Q: The target is single-stranded DNA-binding protein, with this sequence: MNKVILIGRLCRDPDLKNTTTGKAVATFNLAVDRRFKNKDGQKEADFVPIVVWGKQAEFAGQYLSKGSQIGVSGRLQVRSYDAQDGQRRYVTEVVADEINFISTKPKEGAKRSQQVPDEPMGLDADFHLMANDDDIPF

The starting design is a nanobody: EVQLVESGGGLVQPGRSLTLSCAASGFTVDDDLVGWYRQAPGKQRELVAAIFDDYIYYADSVKGRFTISRDNAKNSIYLQMNSLRPEDTALYYCARILPSPLHGEGVWGQGTQVTVSS

In silico complex, binder last:
Amino acid sequence: MNKVILIGRLCRDPDLKNTTTGKAVATFNLAVDRRFKNKDGQKEADFVPIVVWGKQAEFAGQYLSKGSQIGVSGRLQVRSYDAQDGQRRYVTEVVADEINFISTKPKEGAKRSQQVPDEPMGLDADFHLMANDDDIPF
Amino acid sequence: EVQLVESGGGLVQPGRSLTLSCAASGFTVDDDLVGWYRQAPGKQRELVAAIFDDYIYYADSVKGRFTISRDNAKNSIYLQMNSLRPEDTALYYCARILPSPLHGEGVWGQGTQVTVSS
């Protein structure tokens, strides 16, 4: 069993691109609050790398931005790669199976063409789940 | 172009303090996840401290001894290192931390050497 469930905020807008085979991929760091402050009153967090593939990546790029609060359900992946300085590195990341939109701050006035419901968070979760199931047979 | 320049490393005795500085250009330290990594000889590079908005991370090995901060007016980040131990000997890097190598490694400075020895 490999299941990770996180709630957190994006540290910047998702980096959306296509791979050489044309698959969409989005990546971002998720700030996950440890739910206490240190002795200096600062919020402690874990900064978790998130990878999203396919239609979910396209939705993440369209609807998520820096500071968006989301729920992520996925799997933990540990992999290695050769860095551009020639050193072997290991990365631990969460590959998202589903993303549940919790909140974002709407831009003032001019952005009413894209409405994200503030109250019915369950509808956003169900909507995202249905869209994601189309691309992910697993 | 994004550039990061570290300074403030050196040779210090155990139990002493040192402050590392990092001047950033080409991006705003207030708008991104930034932090400090270190790499000792023969070891993997490890994240020491990071800051985003009002969120902070410290590695367990440095918690309570190291403090990350930033000065948005100078577009700089700092690492205050107190109660230094020989195990803190490493090359310290300031970084703009990216989520995945699919979008690049992030941007690093050249590093500043910290050596803790009698």

How does it sit on the target?

A: Every structure and binding effect described here is computed, not measured. Residues are numbered sequentially along each chain, without an antibody scheme.

The binder's L33 in CDR1 and A50, F52, Y55 and Y57 in CDR2 gather around target F47, while binder I56 pairs its backbone with target K43 and A45. Binder D31 and D32 form salt bridges with target K66 and R12, respectively. CDR3 lies across the target strand carrying T27 to N29, and the framework adds some polar contacts.

Q: The first design combines L33I and L102I. L33 rests against target C11, N29 and F47, while L102 touches target W53 and makes a backbone hydrogen bond to K17. What happens?

A: It is predicted to bind more weakly, so the start remains the running best. I33 keeps the same partners, I102 moves to target V25 and V51, and binder S100 gains a hydrogen bond to target E93. Isoleucine branches closer to the backbone than leucine and may fit less well, though either mutation could be responsible.

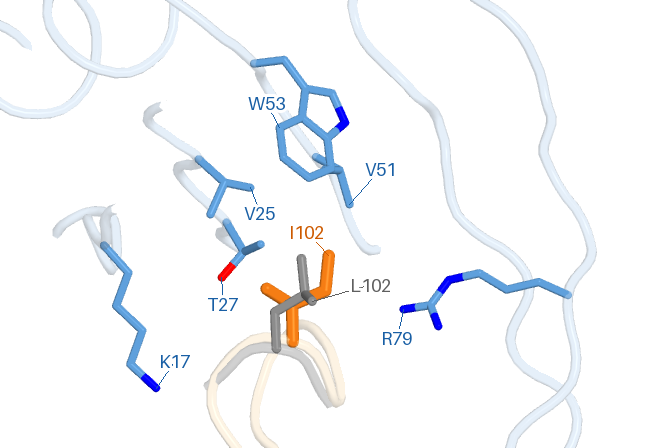
L102I near target K17, V25, V51 and W53, with the old side chain gray, the new one orange and target residues blue. Only one of the repeated predictions is pictured each time, with dashes for its possible hydrogen bonds; the text counts only contacts that most of the models share.

Q: Binder P99 lies against target T27, F28 and N29. What does P99E do?

A: Predicted binding is about the same, and proline stays. The glutamate touches target N29 and P49, and binder H103 adds a backbone hydrogen bond to target K17. Gains and losses may simply balance.

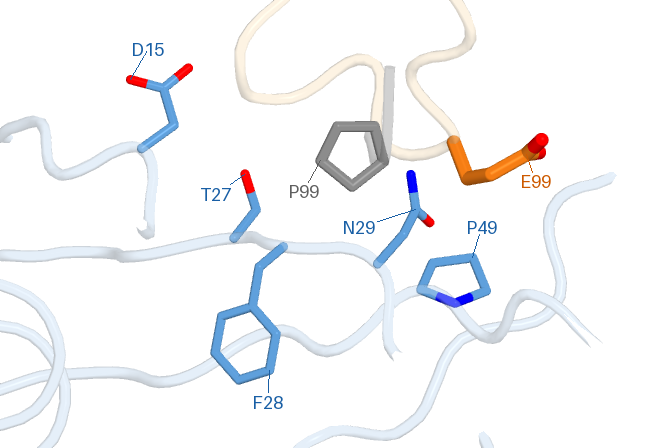
P99E beside target T27, F28, N29 and P49.

Q: What about F52W, where the phenylalanine touches target L10, C11, F47 and K66?

A: This design is predicted to bind more tightly and becomes the running best. W52 keeps target L10, C11 and F47, leaves K66, and reaches R9, A31 and G67. It also hydrogen-bonds to the backbone of target C11. The larger ring and its NH donor probably outweigh the losses nearby, including the backbone bond between binder D54 and target K43.

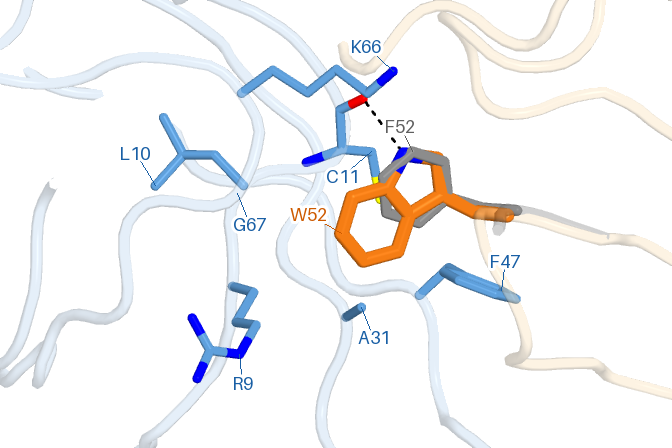
F52W among target R9, L10, C11, A31 and F47.

Q: Next come D32N, L33P and Y58R. D32 pairs with target R12, L33 meets target C11, N29 and F47, and Y58 only grazes target N38 and Q42. How does that fare?

A: Weaker binding is predicted, and none is kept. N32 has a hydrogen bond to target R12 in place of the salt bridge, and P33 retains only target C11. Lost charge pairing or lost packing could explain it, and a new salt bridge from R58 to target E44 apparently does not compensate.

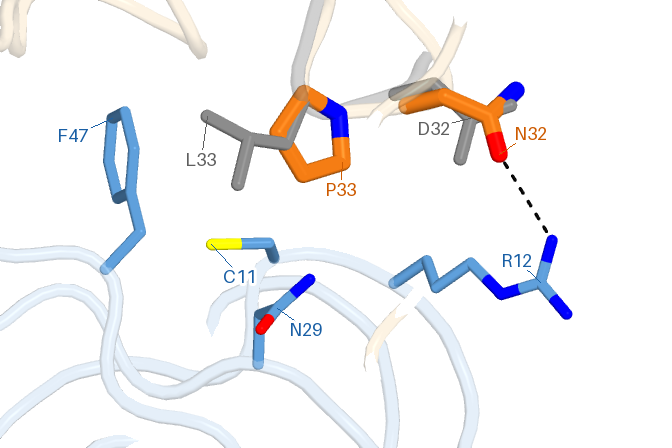
L33P and D32N with target C11, R12, N29 and F47.

Q: And D32Y with P99I, changing the partner of target R12 and the proline over target T27 to N29?

A: The pair is predicted to bind far more weakly and is dropped. Y32 leans on target R12 without a salt bridge, while I99 touches target R12, T27 and F28. Binder I97 also loses a backbone hydrogen bond to target N29 that appeared with W52. Removing the acid is a plausible cause, but a disturbed CDR3 could contribute.

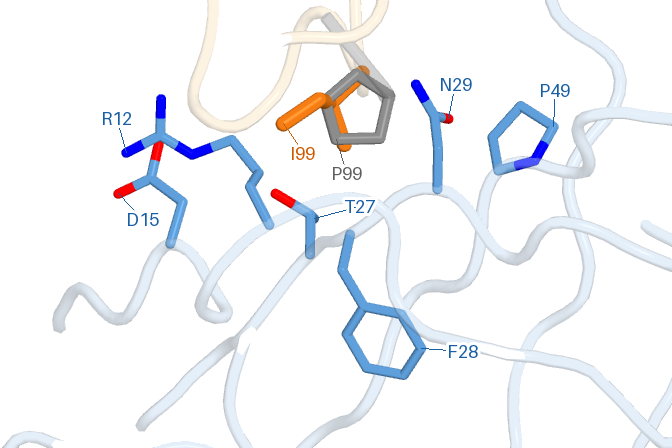
P99I near target R12, T27, F28 and N29.

Q: What if L33F alone replaces the leucine facing target C11, N29 and F47?

A: The design is predicted to bind more weakly, so leucine stays. F33 has the same partners, while the backbone bond from binder I97 switches from target N29 to R12. The ring may crowd its neighbors, although the contacts offer no clear explanation.

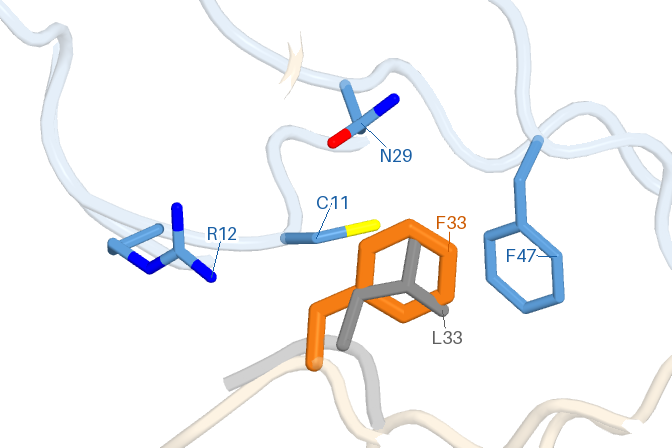
L33F against target C11, R12, N29 and F47.

Q: D31W and W52L change the salt bridge to target K66 and the ring lying between target C11, F47 and their neighbors. What is the result?

A: Binding is predicted to be far weaker, and the running best stands. No reliable pose emerges, so new contacts cannot be described. Leucine lacks tryptophan's broad surface and hydrogen-bond donor, but losing the charge at binder position 31 may matter too.

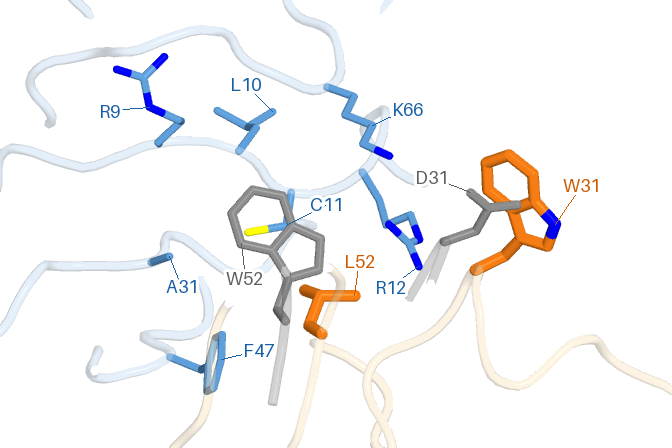
W52L and D31W with target C11, R12, F47 and K66.

Q: How about D31R, Y55H and S100L? D31 pairs with target K66, Y55 touches target D33, K43, A45 and F47, and S100 touches target T27 and hydrogen-bonds to R79.

A: The prediction hardly moves, and they are not carried forward. R31 makes little contact, H55 hydrogen-bonds to target D33 while keeping the other partners, and L100 settles on target Y81 and V91. The bridge to target K66 seems dispensable here, unless the other changes mask its loss.

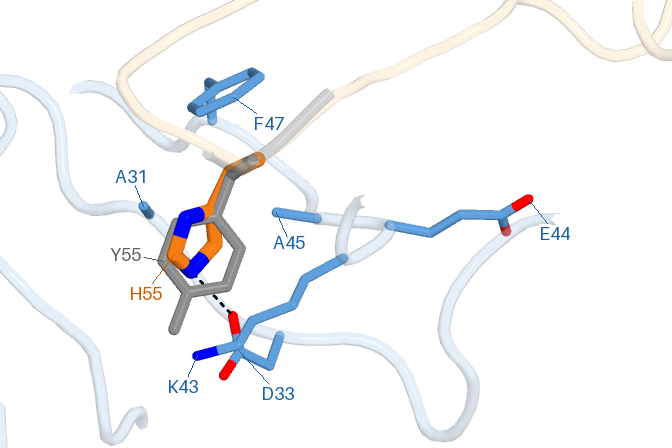
Y55H beside target D33, K43, A45 and F47.

Q: Binder R96 sits near the like charge of target R12, and L102 now rests on target V51. What do R96P and L102Y give?

A: They leave predicted binding much as it is, so neither stays. P96 has no lasting target contact, while Y102 spreads over target V25, V51, W53 and R79, hydrogen-bonding to the last. Less repulsion and more packing both look helpful, so the contacts do not explain this result.

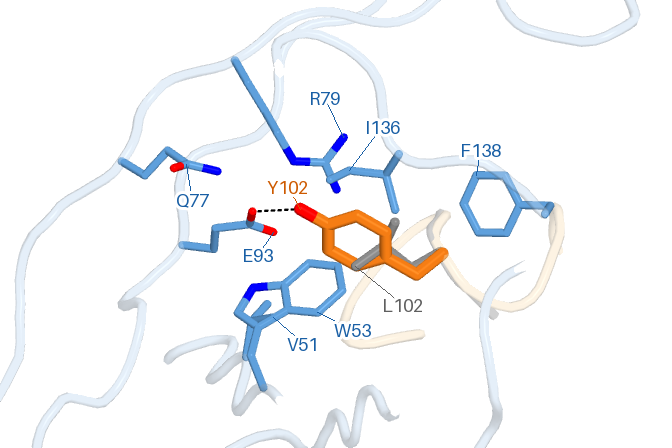
L102Y near target V51, W53 and R79.

Q: Another design carries W52M, P99T and S100N. W52 covers the patch around target C11 and F47, P99 lies on target T27 to N29, and S100 meets target T27 and R79. What follows?

A: It is predicted to bind far more weakly, with no trustworthy pose, and is set aside. Both designs that remove W52 thus fare badly, which suggests the tryptophan matters, though each carries other mutations.

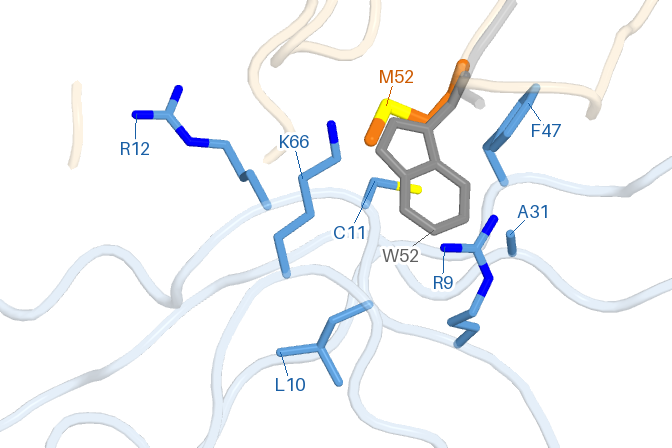
W52M with target R9, L10, C11 and F47.

Q: Binder I56 touches target Q42 and E44 and pairs its backbone with K43 and A45. What does I56Y do?

A: Tighter binding is predicted, and Y56 joins W52 in the running best. The backbone pairing and the contact with target Q42 persist, and binder Y58 gains a hydrogen bond to that glutamine. The tyrosine may help seat this edge of CDR2, though the contacts change little.

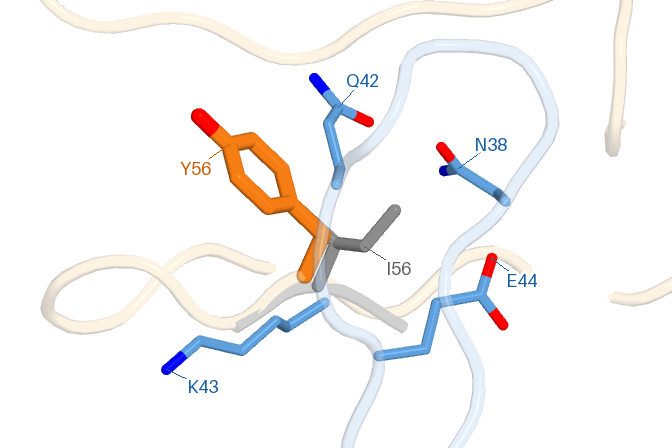
I56Y alongside target N38, Q42, K43 and E44.

Q: What about Y55R with P99H? The tyrosine touches target D33, K43, A45 and F47, and the proline still covers target T27 to N29.

A: Predicted binding is level with the running best, which stays. R55 forms a salt bridge with target D33 but approaches the positive R9 and K43. H99 hydrogen-bonds to target D15 and the T27 backbone, while binder Y58 loses its bond to target Q42. These effects may cancel.

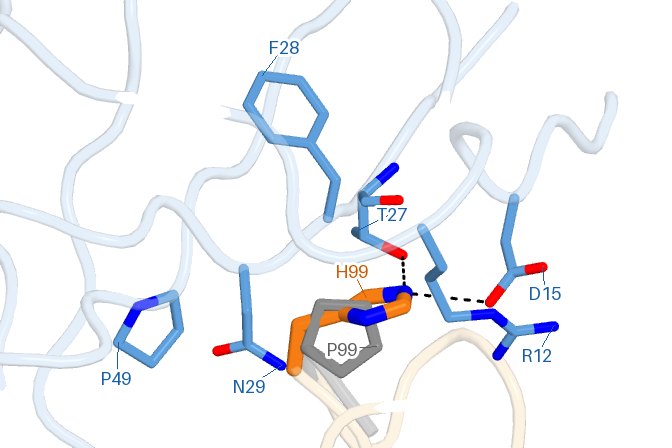
P99H among target D15, T27, F28, N29 and P49.

Q: Now take D30E, P101Y and L102F. D30 only brushes target K66, P101 touches target Y81 and V91, and L102 touches target V51 and R79. How do they do?

A: Together they are predicted to bind more tightly, and all three are kept. Y101 lies on target V25, T27, V51 and W53, and F102 on target D15, K17, V25 and T27. E30 remains peripheral, and binder D53 gains a salt bridge with target K105. A rearranged CDR3 laying aromatic rings across the strands is a likely reason, but no mutation is tested alone.

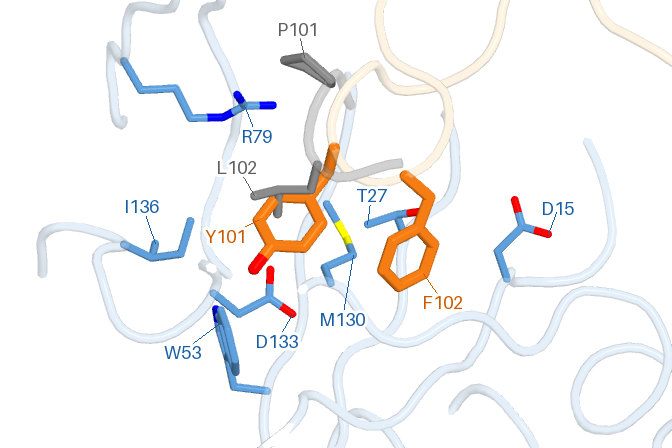
L102F and P101Y with target D15, T27, W53 and R79.

Q: Binder H103 now hydrogen-bonds to target D15. What comes of H103N?

A: There is no appreciable change in predicted binding, and histidine stays. N103 just skims target Y81, while binder Q39 gains a hydrogen bond to target Q87 and binder E105 meets target R89. The histidine's bond appears either minor or replaceable.

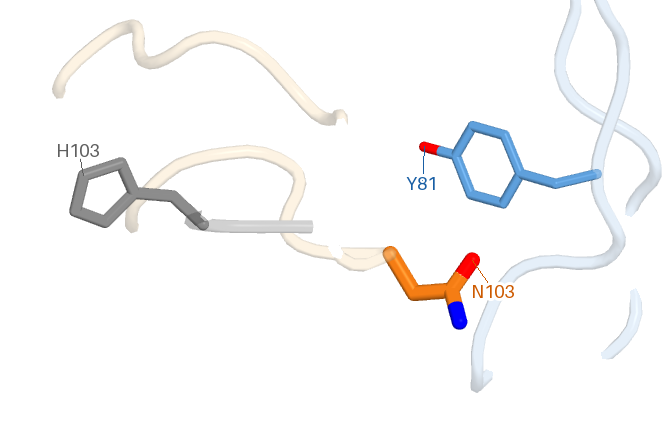
H103N near target Y81, with the old binder laid onto the new pose.

Q: And D32E with Y55R? D32 pairs with target R12, and Y55 currently touches target D33, K43 and A45.

A: This design is predicted to bind more tightly and takes over as the running best. E32 preserves the salt bridge. R55 pairs with target D33 and rests on K43, A45 and F47, despite the positive charges nearby. Since Y55R brings no gain alongside P99H, the benefit could come from the longer acid, from the arginine in this setting, or from both.

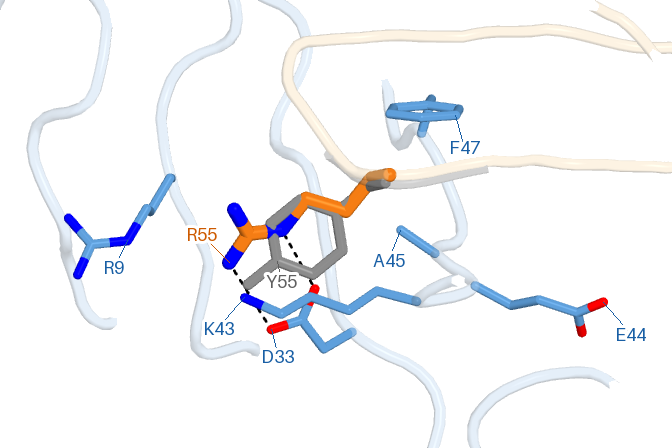
Y55R beside target R9, D33, K43, A45 and F47.

Q: Binder F102 covers target D15, L16, K17, V25 and T27. What does F102M change?

A: Very little in predicted binding, so phenylalanine is retained. Methionine reaches the same residues, suggesting that a flexible hydrophobic side chain can serve as well as a ring here.

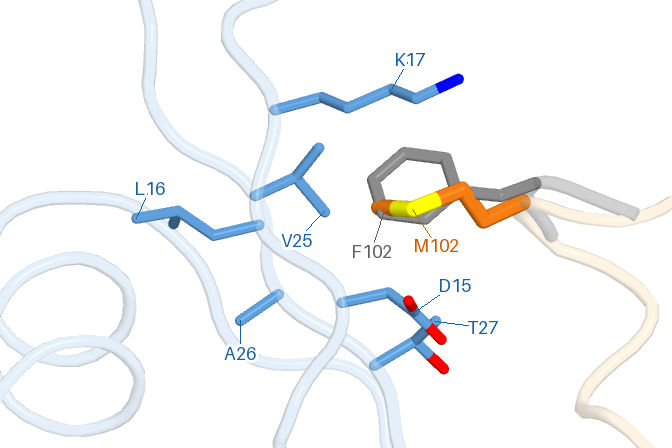
F102M against target D15, L16, K17, V25 and T27.

Q: What about Y101R, where the tyrosine lies on target V25, T27 and W53?

A: The two are predicted to bind about equally, and tyrosine stays. R101 shifts to target V51 and R79 and forms a salt bridge with target E93. That bridge may offset the lost ring packing and the like charge of target R79.

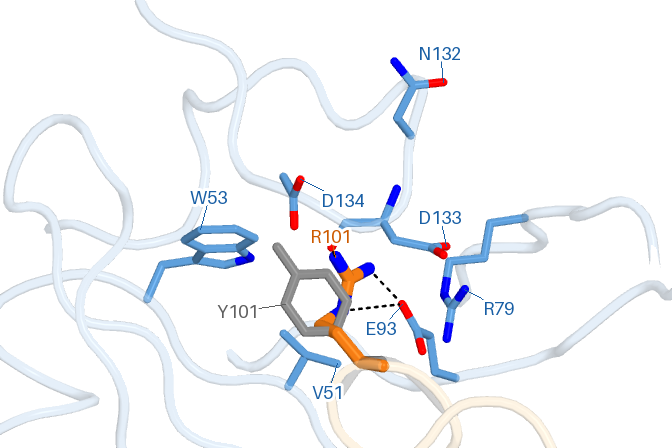
Y101R near target V51, W53, R79 and E93.

Q: E32Q and P99A alter the acid paired with target R12 and the proline on target T27 to N29. What is the outcome?

A: The design is predicted to bind more weakly and is not kept. Q32 has no stable target contact. A99 touches target T27, F28 and P49, with a backbone bond to T27, while binder I97 loses its bond to target N29. Because some other replacements of P99 are tolerated, the missing negative charge is the likelier cause.

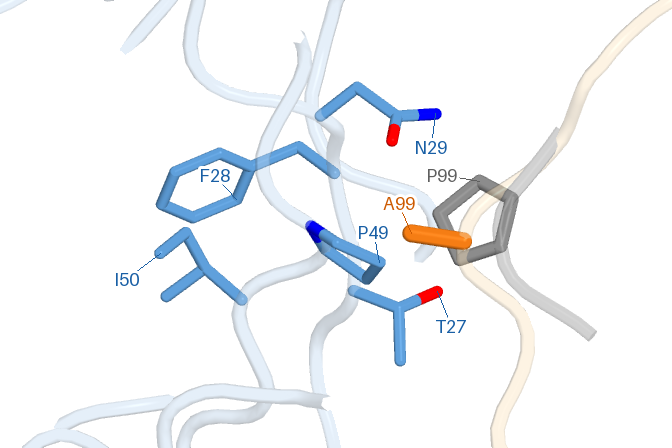
P99A beside target T27, F28, N29 and P49.

Q: Which design is best overall?

A: The one carrying D30E, D32E, F52W, Y55R, I56Y, P101Y and L102F: EVQLVESGGGLVQPGRSLTLSCAASGFTVEDELVGWYRQAPGKQRELVAAIWDDRYYYADSVKGRFTISRDNAKNSIYLQMNSLRPEDTALYYCARILPSYFHGEGVWGQGTQVTVSS

It is predicted to bind far more tightly than the start, and its interface is modelled with confidence.

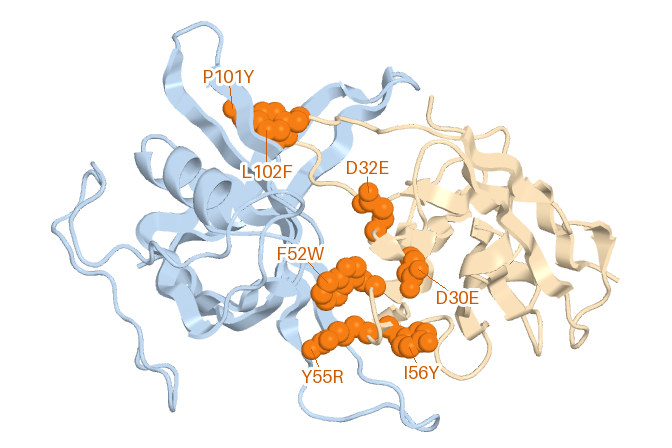
The whole final complex, with the target pale blue, the binder pale orange and side chains that differ from the start as orange spheres.

Q: So what does this target want from a binder?

A: The predictions most clearly favor tryptophan at binder position 52, packing around target C11 and F47 and bonding to the backbone, and tyrosine at 56, where the two backbones pair. Each helps as a single mutation. They also favor leucine at 33 and an acid at 32 facing target R12, though position 32 never changes alone.

With less certainty, they favor large side chains at binder positions 101 and 102 over the strands around target V25 and T27: tyrosine or arginine at the first, phenylalanine or methionine at the second. Position 55 accepts tyrosine, histidine or arginine against target D33.

The changes to avoid, going by the predictions, are shrinking binder W52, removing the charge at 32, and replacing L33 with phenylalanine or, less surely, isoleucine or proline. Extra contacts alone do not guarantee tighter predicted binding.